Target, a DUF3793 family protein from Methanomassiliicoccales (possibly a single domain): MVEKRIVEQCAPTLAGIKCGSLFRVGCPYSEIAFETKRLSDILNPRGVTITCFEMGCGTIVYTHRTNLIERIDTESIDYLSKRGYDVKDTSTLLSSLKEMIGKNDCLPHEIGIFLGYPLDDVKGFIDNNGRCPKCIGCWKVYGSETVAHRMFSKIHKCKEVYSRHYSSGTPLSRLVVNV

Starting design, a 75-residue minibinder: MSKKKKKKIIKFFKKKMKKALKIYKEELAEAKDKKDKKRVLRVFLEQMYVLKDAMYNILFSGDDSPIVQVNYFFQ

Modelled complex:
């Protein structure tokens, strides 16, 4: 079920800690379209949007704050612009991401910006071809280990808390917050 | 989850672990000093932990999200 996956994989975005989170389902969008539209009615009033991208035989479910571009820092936006993204607004930004995914039928290396990762870590990954990180947690770290470990801790705690509440019967509408 | 699907998932993660080992050996050969070699080993162990955790989450939950993350973030 897409709902359970959103709670378990996207908790930091639902809680307002990250600008976006994603996961993949192993089926075409048409098989989940009804559920994603139902979930959007729950999430949209709290400032969260689901955007889907087909990739291979599956679907990327990108759960993000609705005003995504306003949630990404200026330096990261500039970086995306230099890499060919149209950064006028959230709609054009997401259209550019769709084009980048479609180009090679895979996630682009800069996807970490859409997931709220520090720019230094995204740039370091790209510049070093994913080699020689300082450490690894939720992502490969090239910048500040202190900042990254603090973020990893918040992400892990958030996912644990959200999963527990959901398993205990707390509805998604009470888990997503307006931030 | 079917036995066939479980076998496919295990094969996928074995392949990723083998690739991680290859990268570790290359980075160890390129390491400049003892401090750098310690970092390379620590990073390898962290990567193996992440791969193991992702595999178990999929096998026990049936969720393929870790496969997407592994393909992207730990190439």
């Amino acid at each position: 079920m897409v709902e359970k996956r959103i709670v378990e994989q996207c908790a930091p975005t639902l809680a307002g800690i990250k600008c976006g989170s994603l996961f993949r389902v192993g089926c075409p969008y048409s098989e989940i379209a009804f559920e994603t539209k139902r979930l959007s009615d729950i999430l949209n009033p709290r400032g969260v949007t689901i955007t889907c991208f087909e990739m291979g035989c599956g679907t990327i479910v990108y759960t993000h704050r609705t005003n995504l571009i306003e949630r990404i820092d200026t330096e990261s936006i500039d970086y995306l612009s230099k890499r060919g993204y149209d950064v006028k607004d959230t709609s054009t930004l997401l259209s550019s991401l769709k084009e980048m995914i479609g180009k090679n039928d895979c996630l682009p290396h800069e996807i970490g910006i859409f997931l709220g990762y520090p720019l230094d870590d995204v740039k370091g990954f790209i510049d070093n071809n994913g080699r020689c990180p300082k450490c690894i947690g939720c992502w490969k770290v090239y910048g500040s280990e202190t900042v990254a470990h603090r973020m990893f801790s918040k992400i892990h705690k958030c996912k644990e808390v959200y999963s527990r509440h959901y398993s205990s019967g707390t509805p998604l509408s009470r888990l997503v917050v307006n931030v | 989850m079917s036995k066939k699907k479980k076998k496919k998932i295990i094969k996928f993660f074995k392949k990723k672990m083998k690739k991680a080992l290859k990268i570790y050996k290359e980075e160890l050969a390129e390491a400049k000093d003892k401090k750098d070699k310690k970092r390379v080993l620590r990073v390898f162990l962290e990567q193996m932990y992440v791969l193991k955790d992702a595999m178990y989450n999929i096998l026990f939950s049936g969720d393929d999200s870790p496969i997407v993350q592994v393909n992207y973030f730990f190439q």

The site combined a target loop, Arg131 to Lys140, a largely hydrophobic patch around Leu107, Ile111 and Tyr117, and a basic area at Arg5 and Arg24. The binder's first two helices lay against the target loop, and its third helix covered the patch. Binder Asp63 and Asp64, in the loop before helix 3, paired with the basic area. All structures and binding outcomes described here came from computation, not experiment.

## Design 1: Q47H and N71D

Swapping in Q47H and N71D left predicted affinity about the same. In helix 2, histidine rested against target Ile136 as glutamine had, while position 71 in helix 3 had no stable target contact with either side chain. The starting sequence remained the working design.

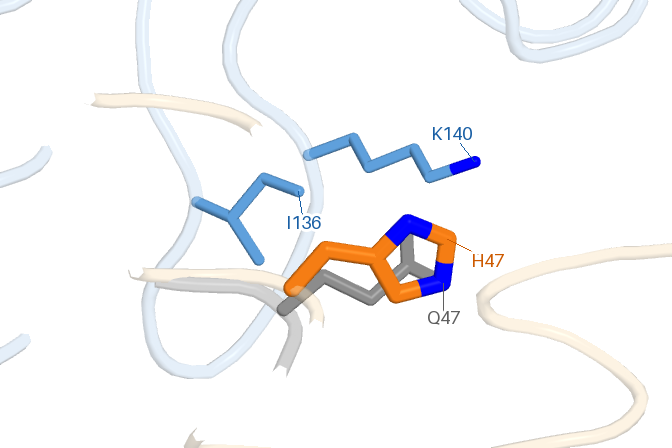
Q47H near target Ile136 and Lys140, with the old side chain in gray, the new one in orange and target residues in blue. Here and below, any dashes link polar atoms that lie close in one sampled model; some don't hold up in repeat predictions, and the text doesn't count them.

## Design 2: E27Q, Y72D and Q75L

E27Q, Y72D and Q75L were strongly disfavored by the calculation and were dropped. Binder Tyr72 had lain against target Leu107, Pro108, His109 and Ile111. Binder Glu27 had hydrogen-bonded to the target's Cys132 backbone, and the terminal Gln75 had only grazed target His109. The variant could not be placed reliably. A short, charged aspartate plausibly suited the hydrophobic patch poorly, though its effect was not isolated.

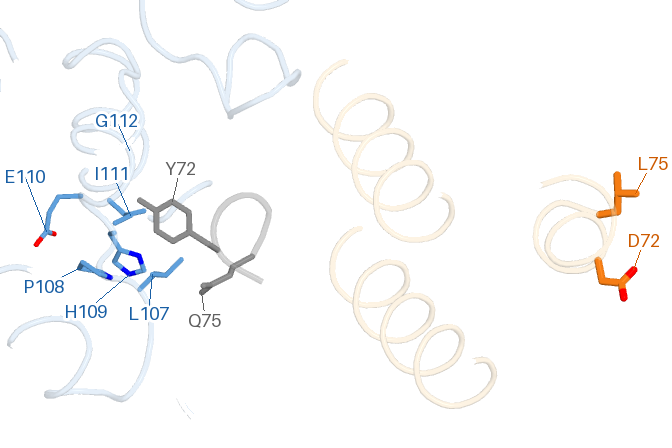
Y72D and Q75L, laid onto the earlier design's pose, beside target Leu107 through Gly112.

## Design 3: F60A and P66Q

F60A with P66Q was predicted to boost binding, and both entered the working design. Pro66 in helix 3 had made no lasting contact, whereas glutamine hydrogen-bonded to target Gln9 and the Leu22 backbone. Binder Ser65 gained hydrogen bonds to target Gln9 and Arg24, as did binder Gln69 to target Leu22. Position 60 in helix 2 stayed off the interface, making glutamine's amide the likelier, though unproven, contributor.

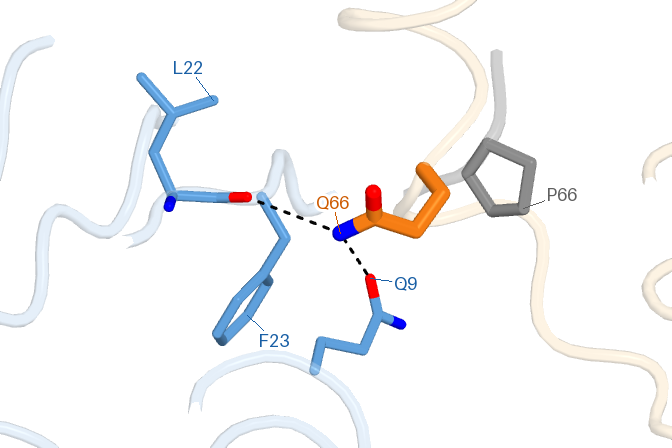
P66Q with target Gln9, Leu22 and Phe23.

## Design 4: I23Y and E27D

The helix 1 swaps I23Y and E27D came out level in the prediction and were not kept. Tyrosine leaned on target Arg131, which isoleucine had only brushed. Aspartate formed a salt bridge with that arginine but gave up glutamate's hold on target Cys132, so gains and losses may have cancelled.

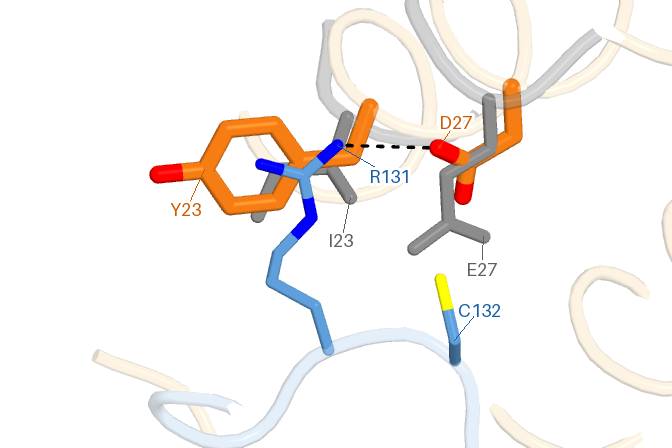
E27D and I23Y beside target Arg131 and Cys132.

## Design 5: E46Q and Y72K

With E46Q and Y72K, predicted affinity decreased sharply, and the working design stood. Gln46 in helix 2 lacked glutamate's charge but kept its hydrogen bond to the target's Ile136 backbone. Binder Tyr72 had reached target Leu107, His109, Ile111 and Phe125, while lysine here met only Leu107. Binder Ser65, Phe73 and Phe74 also lost contacts, a broad loosening that could not be assigned to either swap alone.

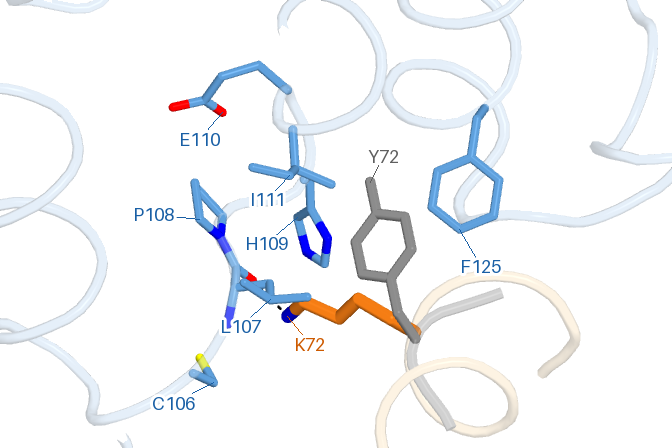
Y72K with target Cys106 through Ile111 and Phe125.

## Design 6: E27P and F73D

E27P and F73D gave a far poorer predicted binder and were discarded. No dependable bound arrangement emerged. Binder Phe73 had nestled against target Tyr117 and Phe125, aromatic surroundings that offer little to a carboxylate. Proline removed the glutamate that had bonded to target Cys132 and may have distorted helix 1, so either swap could have been responsible.

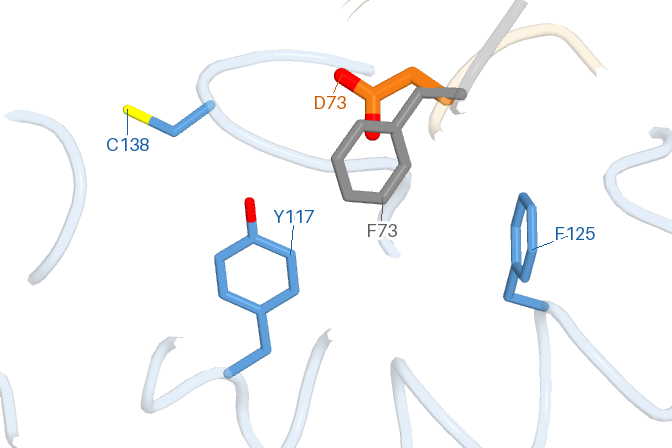
F73D near target Tyr117, Phe125 and Cys138.

## Design 7: Q66L and Y72H

Q66L plus Y72H came out behind in the prediction, and neither was retained. Leucine could not reproduce glutamine's hydrogen bonds to target Gln9 and Leu22. Histidine preserved tyrosine's bond to the target's His109 backbone and its contact with Ile111, but the smaller ring missed Leu107 and Phe125. Both losses along helix 3 may have mattered.

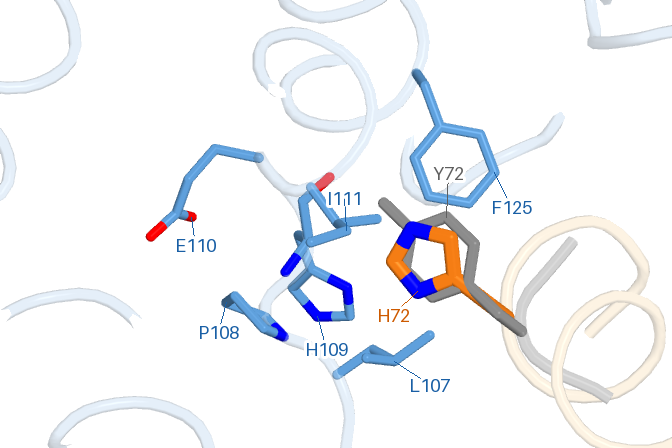
Y72H alongside target Leu107 through Ile111 and Phe125.

## Design 8: Q47H, Q69T and F73Y

Q47H, Q69T and F73Y were together favored by the calculation and joined the working design. Tyr73 kept the ring contacts with target Tyr117 and Phe125, added Ile111 and Gly112, and hydrogen-bonded to the Gly112 backbone. Binder His47 still rested on target Ile136, while the shorter Thr69 lost glutamine's bond to target Leu22. Tyrosine's fuller fit offered a possible explanation, but it was not tested alone.

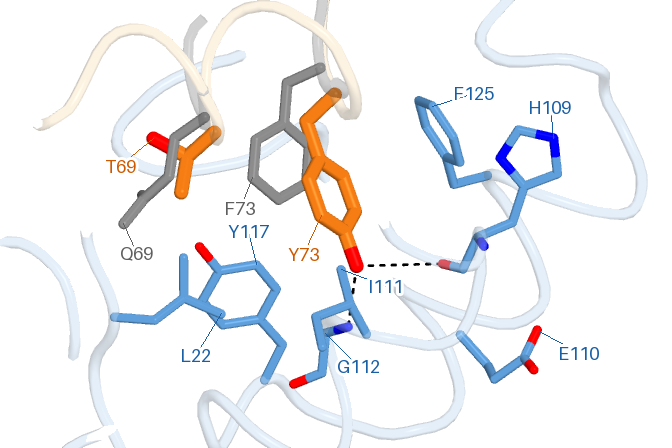
F73Y and Q69T with target residues including Leu22, Ile111, Gly112, Tyr117 and Phe125.

## Design 9: Q66G and Y73F

Combining Q66G with Y73F was predicted to diminish binding greatly, and the pair was set aside. Glycine abandoned target Gln9 and Leu22, and phenylalanine retained only target Tyr117. Binder Ser65 and Val68 also slipped off target Phe23, perhaps because flexible glycine unsettled the start of helix 3. A new salt bridge from binder Arg42 to target Glu145 evidently did not compensate.

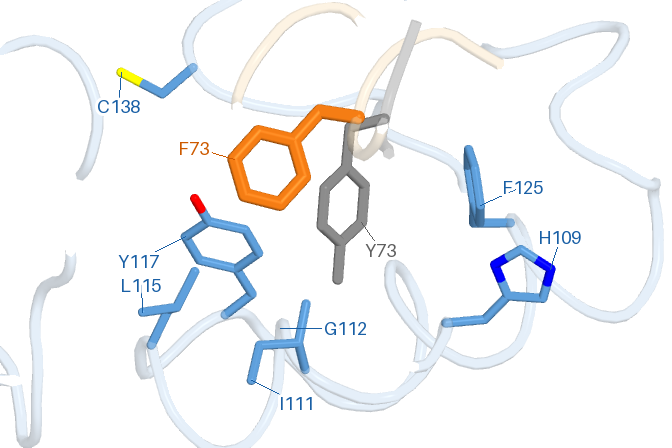
Y73F with target residues including Ile111, Gly112, Leu115, Tyr117 and Phe125.

## Design 10: I23L and V43A

The design carrying I23L and V43A came out far behind in the prediction and was not adopted. Leu23 made fuller contact with target Arg131, but alanine in helix 2 scarcely reached target Pro133 and Ile136, where valine had fitted closely. Neighboring binder Arg42 lost its hydrogen bond to the target's Lys134 backbone. Valine's branched bulk probably helped seat the helix on this loop.

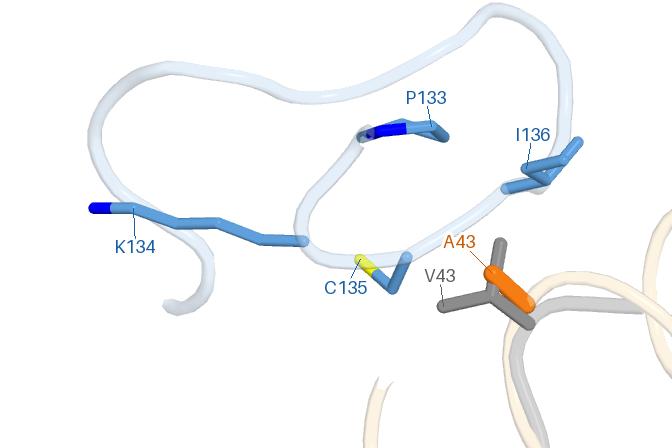
V43A facing target Pro133, Lys134, Cys135 and Ile136.

## Design 11: D63E and Q66M

D63E and Q66M were heavily disfavored by the calculation, leaving the working design unchanged. Binder Asp63 had engaged target Arg5 and Gln9. The longer glutamate paired with target Lys4 instead and sat near the like charge of Glu8. Methionine lost glutamine's hydrogen bonds and merely skimmed target Arg24 and Val25. The backbone bond from binder Ser65 to target Arg24 also vanished, suggesting that this segment had shifted.

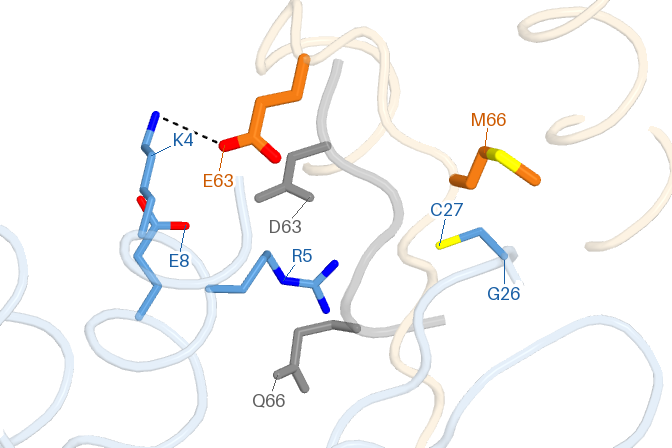
D63E and Q66M, with the old binder laid onto the new pose, near target Lys4, Arg5, Glu8, Gly26 and Cys27.

## Design 12: E26P and Q66M

E26P paired with Q66M produced a much poorer predicted binder, which was also dropped. Methionine lay against target Gln9 this time, again without hydrogen bonds. Proline removed the salt bridge to target Arg131, and binder Glu27 and Glu30 lost their links to target Cys132 and Arg131, respectively. A disturbed helix 1 may have compounded the loss at position 66.

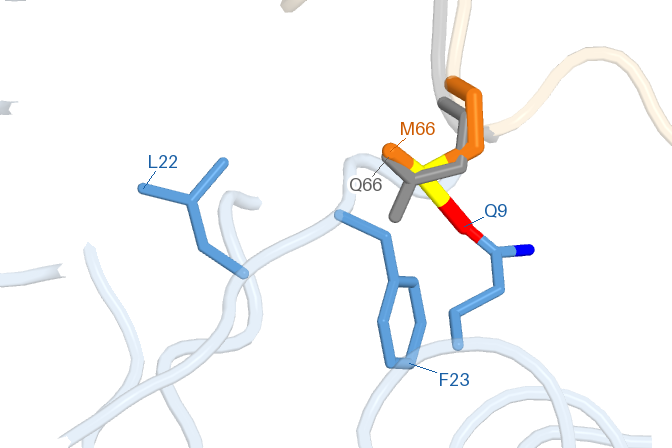
Q66M beside target Gln9, Leu22 and Phe23.

## Design 13: Y72K and Y73F

With Y72K and Y73F, predicted affinity increased, and this became the working design. Lysine kept the bond that Tyr72 had been making to the target's Leu107 backbone, added one to His109, and lay against Leu107 and Ile111. Its hydrocarbon stem and amine tip plausibly suited this mixed surface. Phenylalanine gave up target Gly112 and Phe125 but sat among Ile111, Leu115 and Tyr117.

Both swaps had appeared in much poorer predicted binders, designs 5 and 9. That cast suspicion on their partners there, E46Q and Q66G, although other positions differed too.

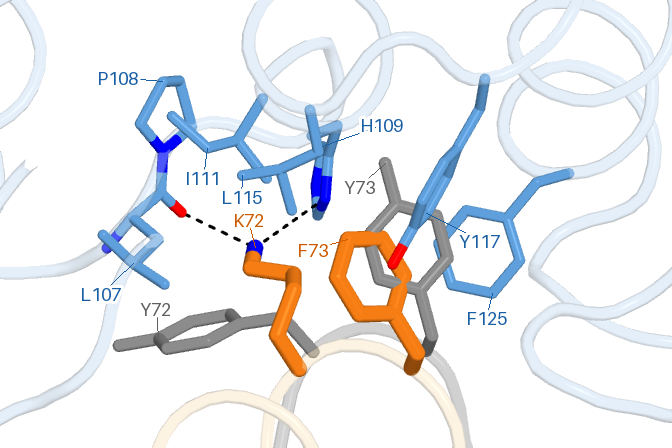
Y73F and Y72K with target residues including Leu107, His109, Ile111, Leu115 and Tyr117.

## Design 14: T69I and Q75N

T69I and Q75N yielded a better predicted binder and were carried forward. Isoleucine in helix 3 settled against target Leu22, which threonine had hardly reached, and binder Phe73 regained target Phe125. Terminal position 75 had no persistent contact before or after, so the larger hydrophobic side chain at 69 was the more plausible cause.

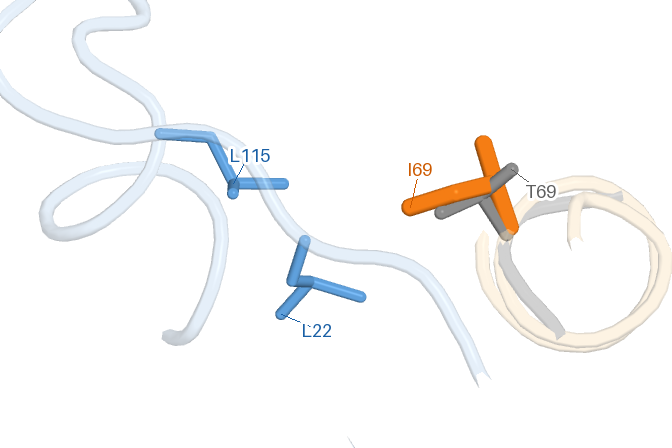
T69I near target Leu22 and Leu115.

## Design 15: I23T and S61T

I23T and S61T were neither favored nor disfavored by the calculation, and the working design stood. Thr23 had only a glancing contact with target Arg131, where isoleucine had lain closely, suggesting that this contact contributed little. Position 61 in helix 2 remained off the interface.

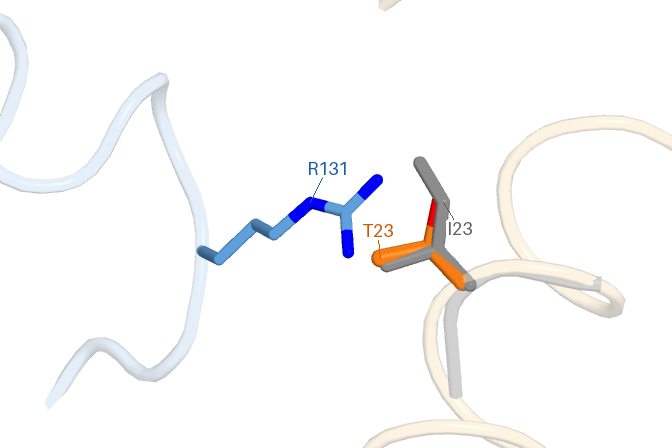
I23T next to target Arg131.

## Design 16: K3L and Y56D

After K3L and Y56D, predicted affinity was essentially unchanged, and neither swap was kept. Position 3 in helix 1 and position 56 in helix 2 had no consistent target contact in either form, which probably explained their tolerance of such different chemistry.

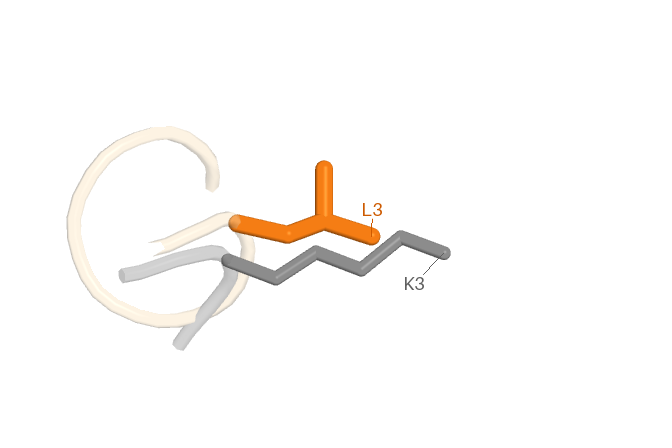
K3L, with no target residue close enough to be drawn.

## The final design

Design 14 was the best overall and came out far ahead of the start in the prediction, with a confidently modelled interface. It carried Q47H, F60A, P66Q, Q69I, Y72K and Q75N, while position 73 had returned to phenylalanine.

Final sequence: MSKKKKKKIIKFFKKKMKKALKIYKEELAEAKDKKDKKRVLRVFLEHMYVLKDAMYNILASGDDSQIVIVNKFFN

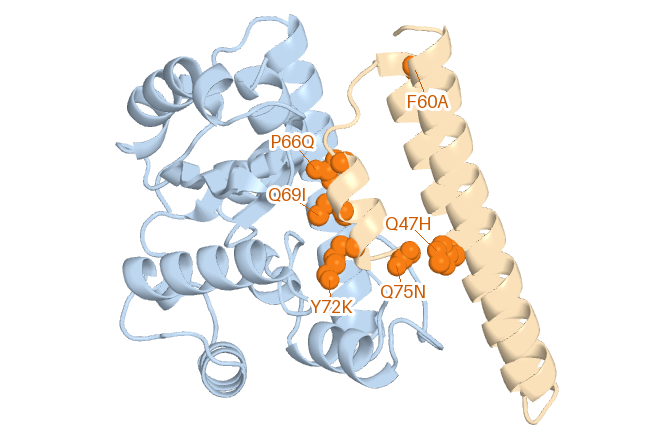
The whole final complex, with the target in pale blue, the binder in pale orange and side chains that differ from the start as orange spheres.

## What the target wanted

The predictions favored a third helix that began with hydrogen bonds and continued with hydrophobic contacts. Binder Gln66 supplied an amide for target Gln9 and the Leu22 backbone, while binder Val68 and Ile69 covered the target strand at Leu22 and Phe23. Position 73 suited an aromatic ring, phenylalanine or tyrosine, near target Ile111, Tyr117 and Phe125. Position 72 suited a long side chain with a polar tip for the target's Leu107 to His109 loop, either tyrosine or lysine depending on the surrounding sequence.

Along the target's Arg131 to Lys140 loop, the favored designs kept nonpolar bulk at binder Val43 and Phe74, a salt bridge from Glu26, and hydrogen bonds from Glu27 and Glu46 to the target backbone. They also kept binder Asp63 opposite target Arg5.

The calculation disfavored designs that replaced binder Gln66 with glycine or a hydrophobic residue, put aspartate at 72 or 73, introduced proline into helix 1, or carried V43A, E46Q or D63E. Each of these came with other swaps, so the case for avoiding any one of them remained an inference.